# Side-chain swaps in a minibinder for a FlgN family protein

The target was a FlgN family protein from Gammaproteobacteria.

Target sequence: MRDTELLQQLTEDVGTAQKLLELMDAEYLALAERNLAGLEALLTQKQALLAILGQHGTLRSQTLAKSQLSIDKNGLAAFAAASTVGPGILEQAELLDKALEACRIANERNGQQIRNNQSAVNSMLTVLQGNNQTPDLYDRRGSAAKSSYNRPLSQA

Starting binder: GRVAQLQNDIEDTKEQIAQFKLLMRALKQVKIMYQILKPGLPKGSNDGIKLALKTKKELKEFLKELKAFLKQLKRMLKAQKARVARDGTD

Co-folded model of the target and the binder:
Amino acid sequence: MRDTELLQQLTEDVGTAQKLLELMDAEYLALAERNLAGLEALLTQKQALLAILGQHGTLRSQTLAKSQLSIDKNGLAAFAAASTVGPGILEQAELLDKALEACRIANERNGQQIRNNQSAVNSMLTVLQGNNQTPDLYDRRGSAAKSSYNRPLSQA
Amino acid sequence: GRVAQLQNDIEDTKEQIAQFKLLMRALKQVKIMYQILKPGLPKGSNDGIKLALKTKKELKEFLKELKAFLKQLKRMLKAQKARVARDGTD
Repeated sequence: MRDTELLQQLTEDVGTAQKLLELMDAEYLALAERNLAGLEALLTQKQALLAILGQHGTLRSQTLAKSQLSIDKNGLAAFAAASTVGPGILEQAELLDKALEACRIANERNGQQIRNNQSAVNSMLTVLQGNNQTPDLYDRRGSAAKSSYNRPLSQA
Repeated sequence: GRVAQLQNDIEDTKEQIAQFKLLMRALKQVKIMYQILKPGLPKGSNDGIKLALKTKKELKEFLKELKAFLKQLKRMLKAQKARVARDGTD
């Protein structure tokens, strides 16, 4: 990948990461409110942006490797030092790092929200394991599963 | 009657299965985000991946049990419809 193409890709990825953050914030709310239709739509959009960021990151890593540079910030700095658009590359890489740090924080938050919902699933599994001697799993399993996911996650 | 109750329980169980599938999709994307971030992650960030994997395993086991329960409900509905056809009692 040429230096100008790498700069353009970094610039596009800043925008993609900012959009991803918006989707992750909306996803958090959908998880908390148990808005399943909203969640499904958000996951579809989020998947597309994750695929773009993943592909572009791989392409940048391949470019650094082809230049016999380390696949990290030091390798990118060396690539930029050899380029007339190097200052722009470094500027956009720093902006991307900041946008991805915001995404990291949102990802931790959303992962914890999924795990909070998991507490109901863990309670269900514990009841099932403790009731291995119960002859009718129908009422326990069905009722508990419905209760775990039909209750609002806001729990306020 | 009992036929209608089993039909309602089947629909409720299908809805729960759909809900868990969405949570598993969301969890997969949490893992993908960690993979995208891996070169710049702060110390301890691998714990998030481990937690996501544990959560996925637990959701997957429960989803398997929900699917087995749905099969049982369908068998019970078939049997109850046959009894109603013979006996007229639901």

All structures and binding outcomes here were predicted by computation, and none was measured.

## Step 1: L23I

After L23I, the predicted affinity for the target was about the same. On the binder's first helix, L23 had rested against target N117, whereas isoleucine, which branches closer to the backbone, only grazed target I114 and Y149. The starting design remained the running best.

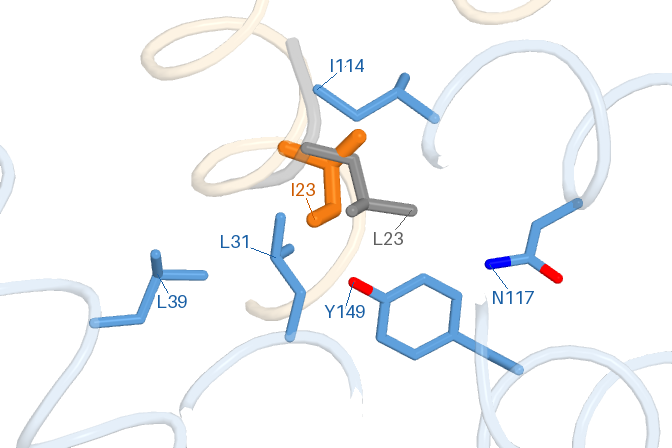
L23I near target I114, N117 and Y149, with the old side chain in gray, the new one in orange and target residues in blue. Dashes in these pictures mark polar contacts in a single prediction; the description keeps to bonds found in a majority of the models.

## Step 2: L66F

Per the model, L66F probably did not alter affinity. L66, on the binder's second helix, had no steady partner, while the larger phenylalanine reached target V121 and L125. The binder also shifted: its E65 gained a hydrogen bond to target Q129, and its L41 left target R104. Gains and losses may have cancelled, and the swap was dropped.

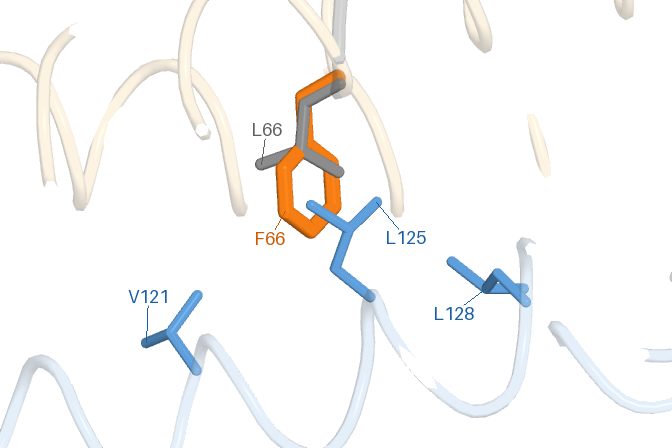
L66F beside target V121, L125 and L128, with the old binder laid onto the new pose.

## Step 3: L37Y

In silico, L37Y was expected to lower affinity sharply. L37, on the binder's first helix, had nestled against target L100 and R104. The variant could not be placed reliably on the target, so its contacts were unknown. One possibility is that the bulky tyrosine ring did not fit where leucine had. Leucine stayed.

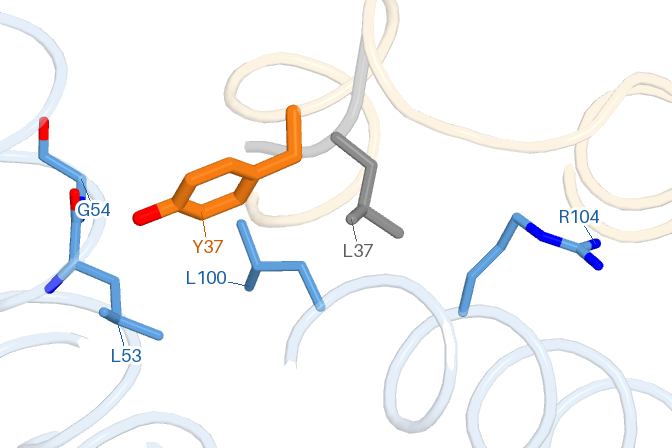
L37Y among target L53, G54, L100 and R104, with the variant laid onto the earlier design's pose.

## Step 4: F20V+G40R

In this binder, F20V+G40R boosted predicted binding. Both swaps lay on the first helix. Valine preserved the phenylalanine's contact with target V121 using less bulk. Binder G40 had made no lasting contact, but arginine lay against target L100 and formed a salt bridge with target D97, despite the like charge of target R60 nearby.

Elsewhere, binder D12 and Q19 picked up target L128 and V121, respectively, while binder M33 and L41 lost target L20 and R104. The arginine's reach, the valine's compactness or both could have helped, since neither was tested alone. This variant became the running best.

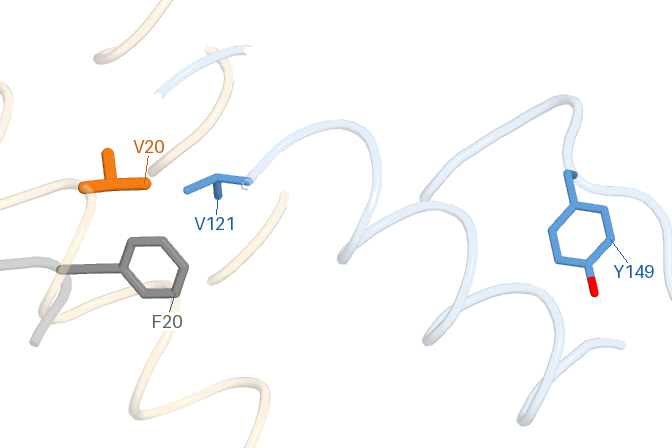
F20V next to target V121 and Y149.

## Step 5: E15Y+E65Y

For the E15Y+E65Y variant, the modelled strength of binding held steady. The binder's glutamates, one on each helix, had only brushed target L36 and L125. Binder Y15 leaned on target L36 and hydrogen-bonded to the backbone of target R34. Binder Y65 met target L125, Q129, Y149 and N150, with a hydrogen bond to Q129. The added contacts brought no evident benefit, and neither swap was kept.

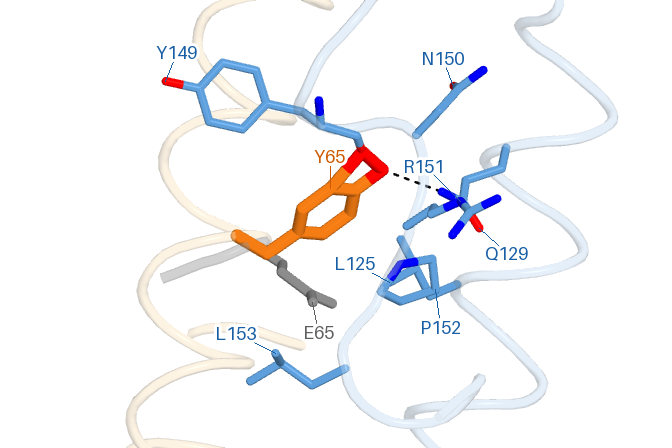
E65Y with target L125, Q129, Y149 and N150.

## Step 6: R40W+E58Q

After R40W+E58Q, computed affinity roughly matched that of the running best. Tryptophan gave up the salt bridge to target D97 but removed the like-charge pairing with target R60, and it spread across target K73, A93, L96, D97 and L100. On the binder's second helix, Q58 skimmed target Q118 just as E58 had. Broad packing may have substituted for charge pairing, but the running best stood.

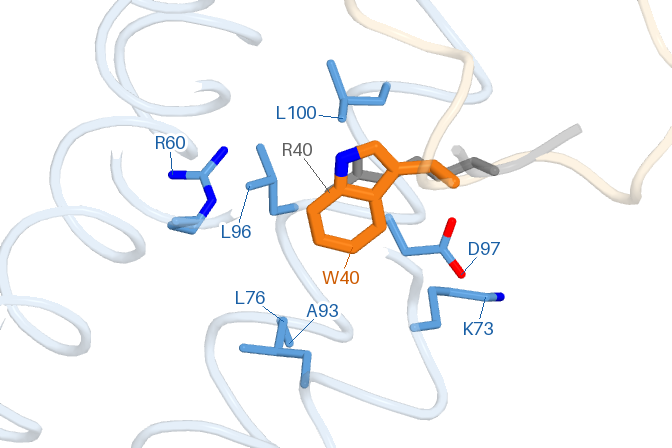
R40W among target R60, K73, A93, L96, D97 and L100.

## Step 7: R25K+I36A

Per the model, R25K+I36A probably left affinity unchanged. On the binder's first helix, R25 had formed a salt bridge with target E40, while lysine hardly reached target E40 and L43. Alanine gave up the isoleucine's hold on target L50, L53 and G54, and binder I32 also lost target L50. Binder M33 and L41 regained target L20 and R104, which may have compensated. The pair was not carried forward.

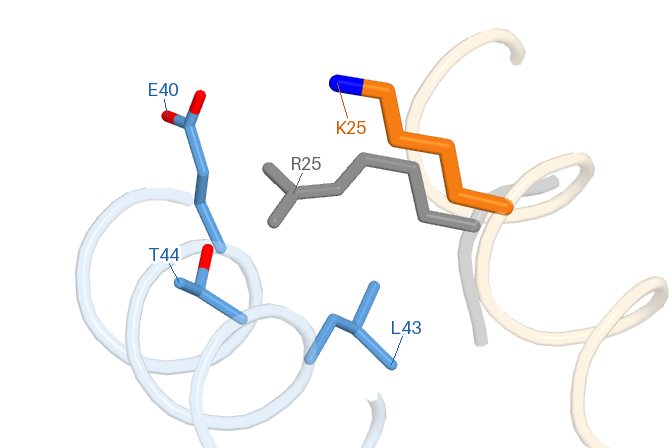
R25K near target E40, L43 and T44.

## Step 8: I32W+M33L

In silico, I32W+M33L was not expected to alter affinity. On the first helix, binder I32 had touched target L50, and tryptophan added target Q47 and A51. Binder L33 retained the methionine's contacts with target L50, C103 and N107 and added target L20 and M24. This largely hydrophobic patch seemed to accept other nonpolar shapes without rewarding them, and both swaps were set aside.

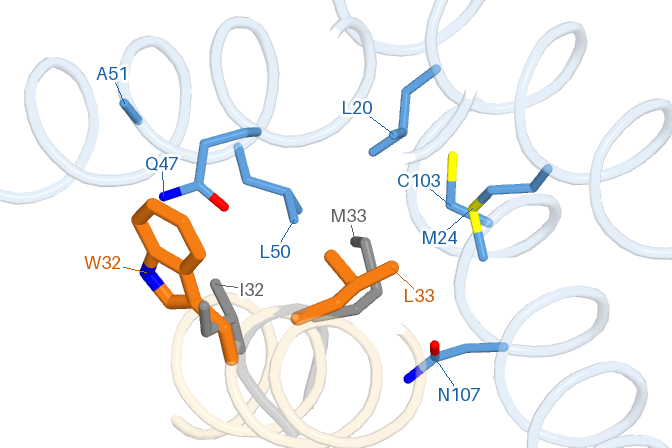
I32W+M33L with target L20, M24, Q47, L50, A51, C103 and N107.

## Step 9: D9E+L22K

In this binder, D9E+L22K greatly reduced predicted binding. On the first helix, binder E9 kept the aspartate's hydrogen bond to target N132 but lost its contact with target L128. Binder L22 had sat against target L36, L39 and E40, whereas lysine held only L36, adding a hydrogen bond to its backbone. Binder D12 also lost target L128, and binder Q16 and Q19 lost target V121, although binder M33 regained target L20.

Putting a charge against the target's leucines was a plausible cause, but D9E could have contributed too. The pair was discarded.

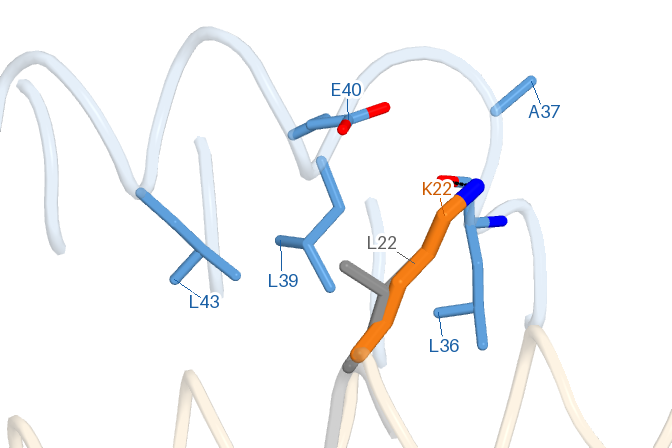
L22K beside target L36, L39, E40 and L43.

## Step 10: L37V

For the L37V variant, the computed strength of binding persisted. The shorter valine still met target R104 but no longer reached target L100, and binder M33 recovered target L20. Taken with L37Y, this suggested that the site tolerated a smaller aliphatic side chain much better than a large aromatic one. The running best kept its leucine.

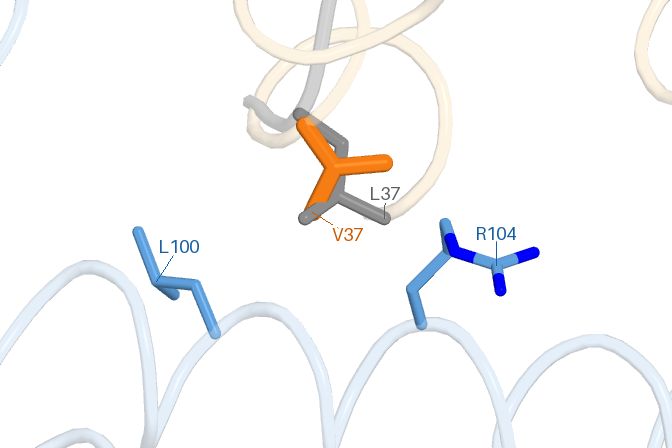
L37V next to target L100 and R104.

## Step 11: Q16M+L73A

After Q16M+L73A, predicted affinity was essentially unchanged. On the first helix, methionine kept the glutamine's contacts with target V121 and M124 and added target L125. On the second, alanine lost the leucine's contact with target N132. Binder D12 and V20 also slipped off target L128 and V121. The extra hydrophobic contact may have offset these losses, and neither swap was retained.

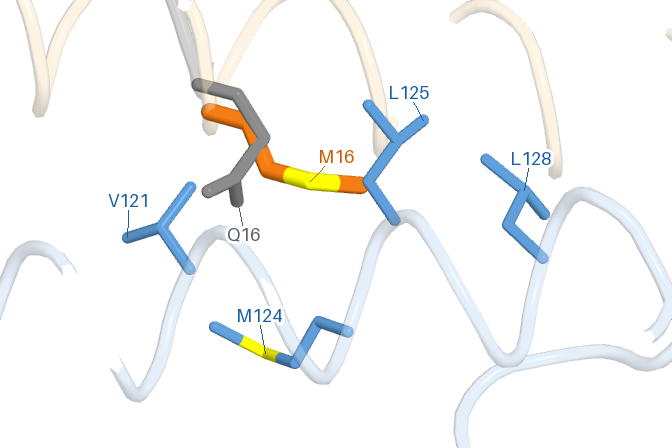
Q16M among target V121, M124, L125 and L128.

## Step 12: I32K

Per the model, I32K probably made no difference to affinity. Lysine lay against target L50 as isoleucine had, presumably using its hydrocarbon stem while its charged tip stayed in water. That would suit a position at the rim of the interface. The running best did not change.

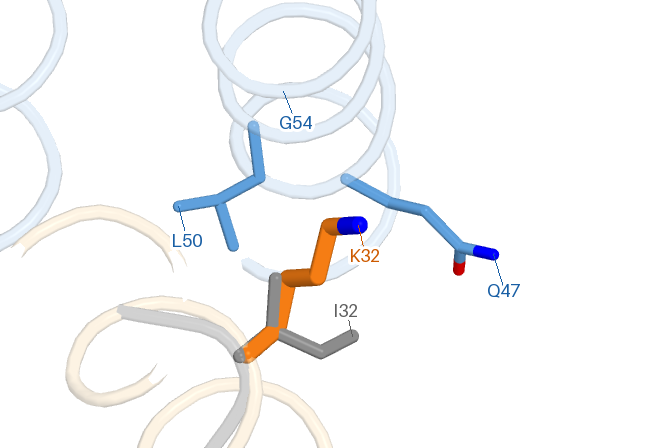
I32K near target Q47, L50 and G54.

## Step 13: A26N+M76Q

In silico, A26N+M76Q was expected to leave affinity about where it was. On the first helix, asparagine preserved the alanine's contacts with target L43 and I114 and added a hydrogen bond to target E27. On the second, glutamine turned the methionine's packing against target N132 into a hydrogen bond, while binder D9 lost its own bond to that residue. New hydrogen bonds often gain little because they replace bonds to water. The pair was dropped.

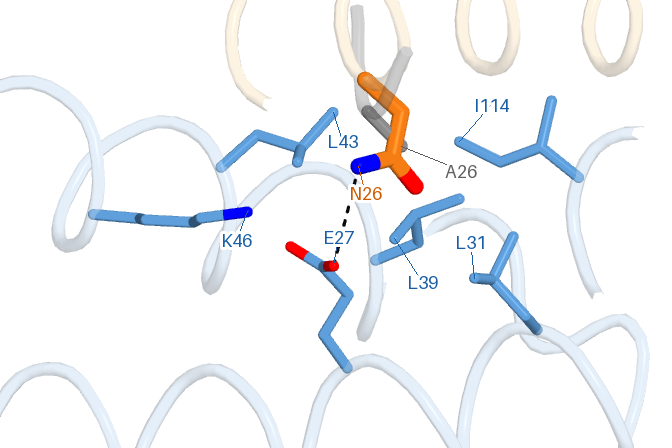
A26N with target E27, L43 and I114.

## Step 14: I32V+I36M

In this binder, I32V+I36M did not appreciably alter modelled binding. Valine still touched target L50. Methionine kept target L53 but let go of target L50 and G54, while binder M33 gained target L20 and M24. These first-helix positions again looked permissive, and the running best kept both isoleucines.

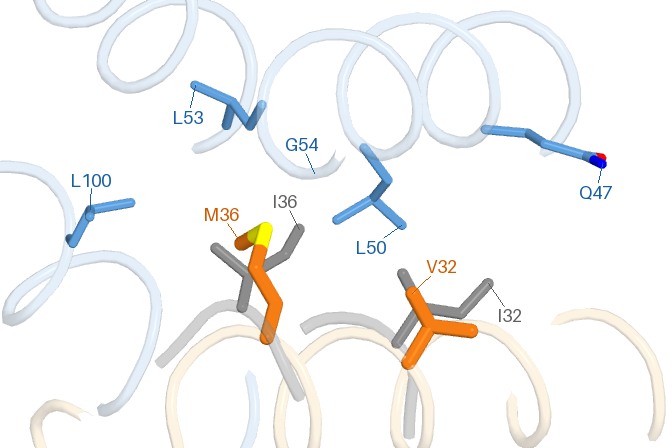
I32V+I36M beside target Q47, L50, L53, G54 and L100.

## Step 15: F62L

For the F62L variant, the predicted strength of binding grew. On the binder's second helix, F62 had contacted target V121, N122 and L125, and leucine kept only V121 and N122. The contacts alone did not explain the gain, though a smaller side chain may have let the helices settle together more comfortably. This variant became the running best.

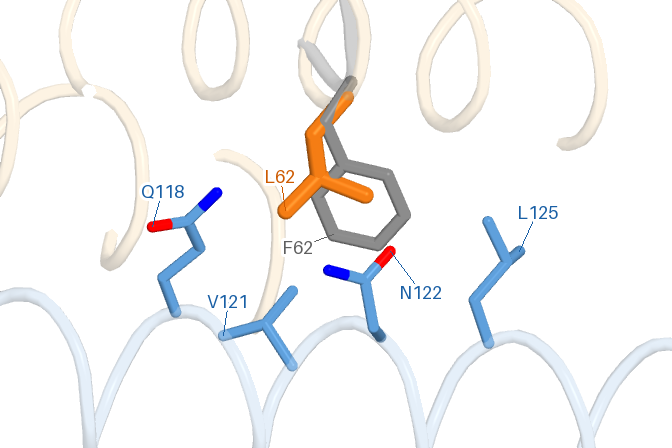
F62L among target Q118, V121, N122 and L125.

## The overall best design

The best design carried F20V+G40R+F62L and was predicted to bind far better than the starting binder.

Final sequence: GRVAQLQNDIEDTKEQIAQVKLLMRALKQVKIMYQILKPRLPKGSNDGIKLALKTKKELKELLKELKAFLKQLKRMLKAQKARVARDGTD

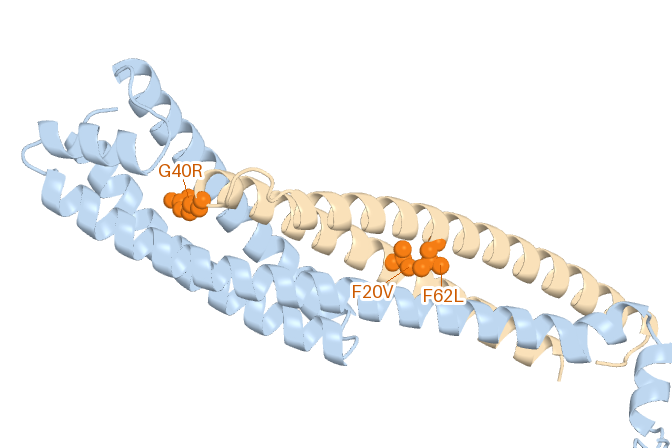
The whole final complex, with the target in pale blue, the binder in pale orange and the F20V+G40R+F62L side chains as orange spheres.

## What this target wants from a binder

The predictions favored a largely hydrophobic face spread over two helices. On the first, binder L22 covered target L36 and L39, binder M33 met target L50 and C103, and binder L37 met target L100 and R104. Binder Q29, V30 and Y34 supplied hydrogen bonds but were never varied. On the second, binder L62, L66 and F69 lined the target helix from V121 to Q129.

Leucine was favored over phenylalanine at binder position 62, as was a compact V20 together with a long R40. Tryptophan also served at 40 alongside E58Q, so the salt bridge appeared optional. Binder position 32 accepted varied side chains, and position 36 tolerated alanine or methionine in paired swaps.

The predictions favored keeping leucine or valine at binder position 37 and avoiding tyrosine there. They also argued against D9E+L22K, making aspartate at 9 and leucine at 22 the safer choices. Adding aromatic bulk at binder positions 15, 65 or 66 made new contacts without improving predicted binding.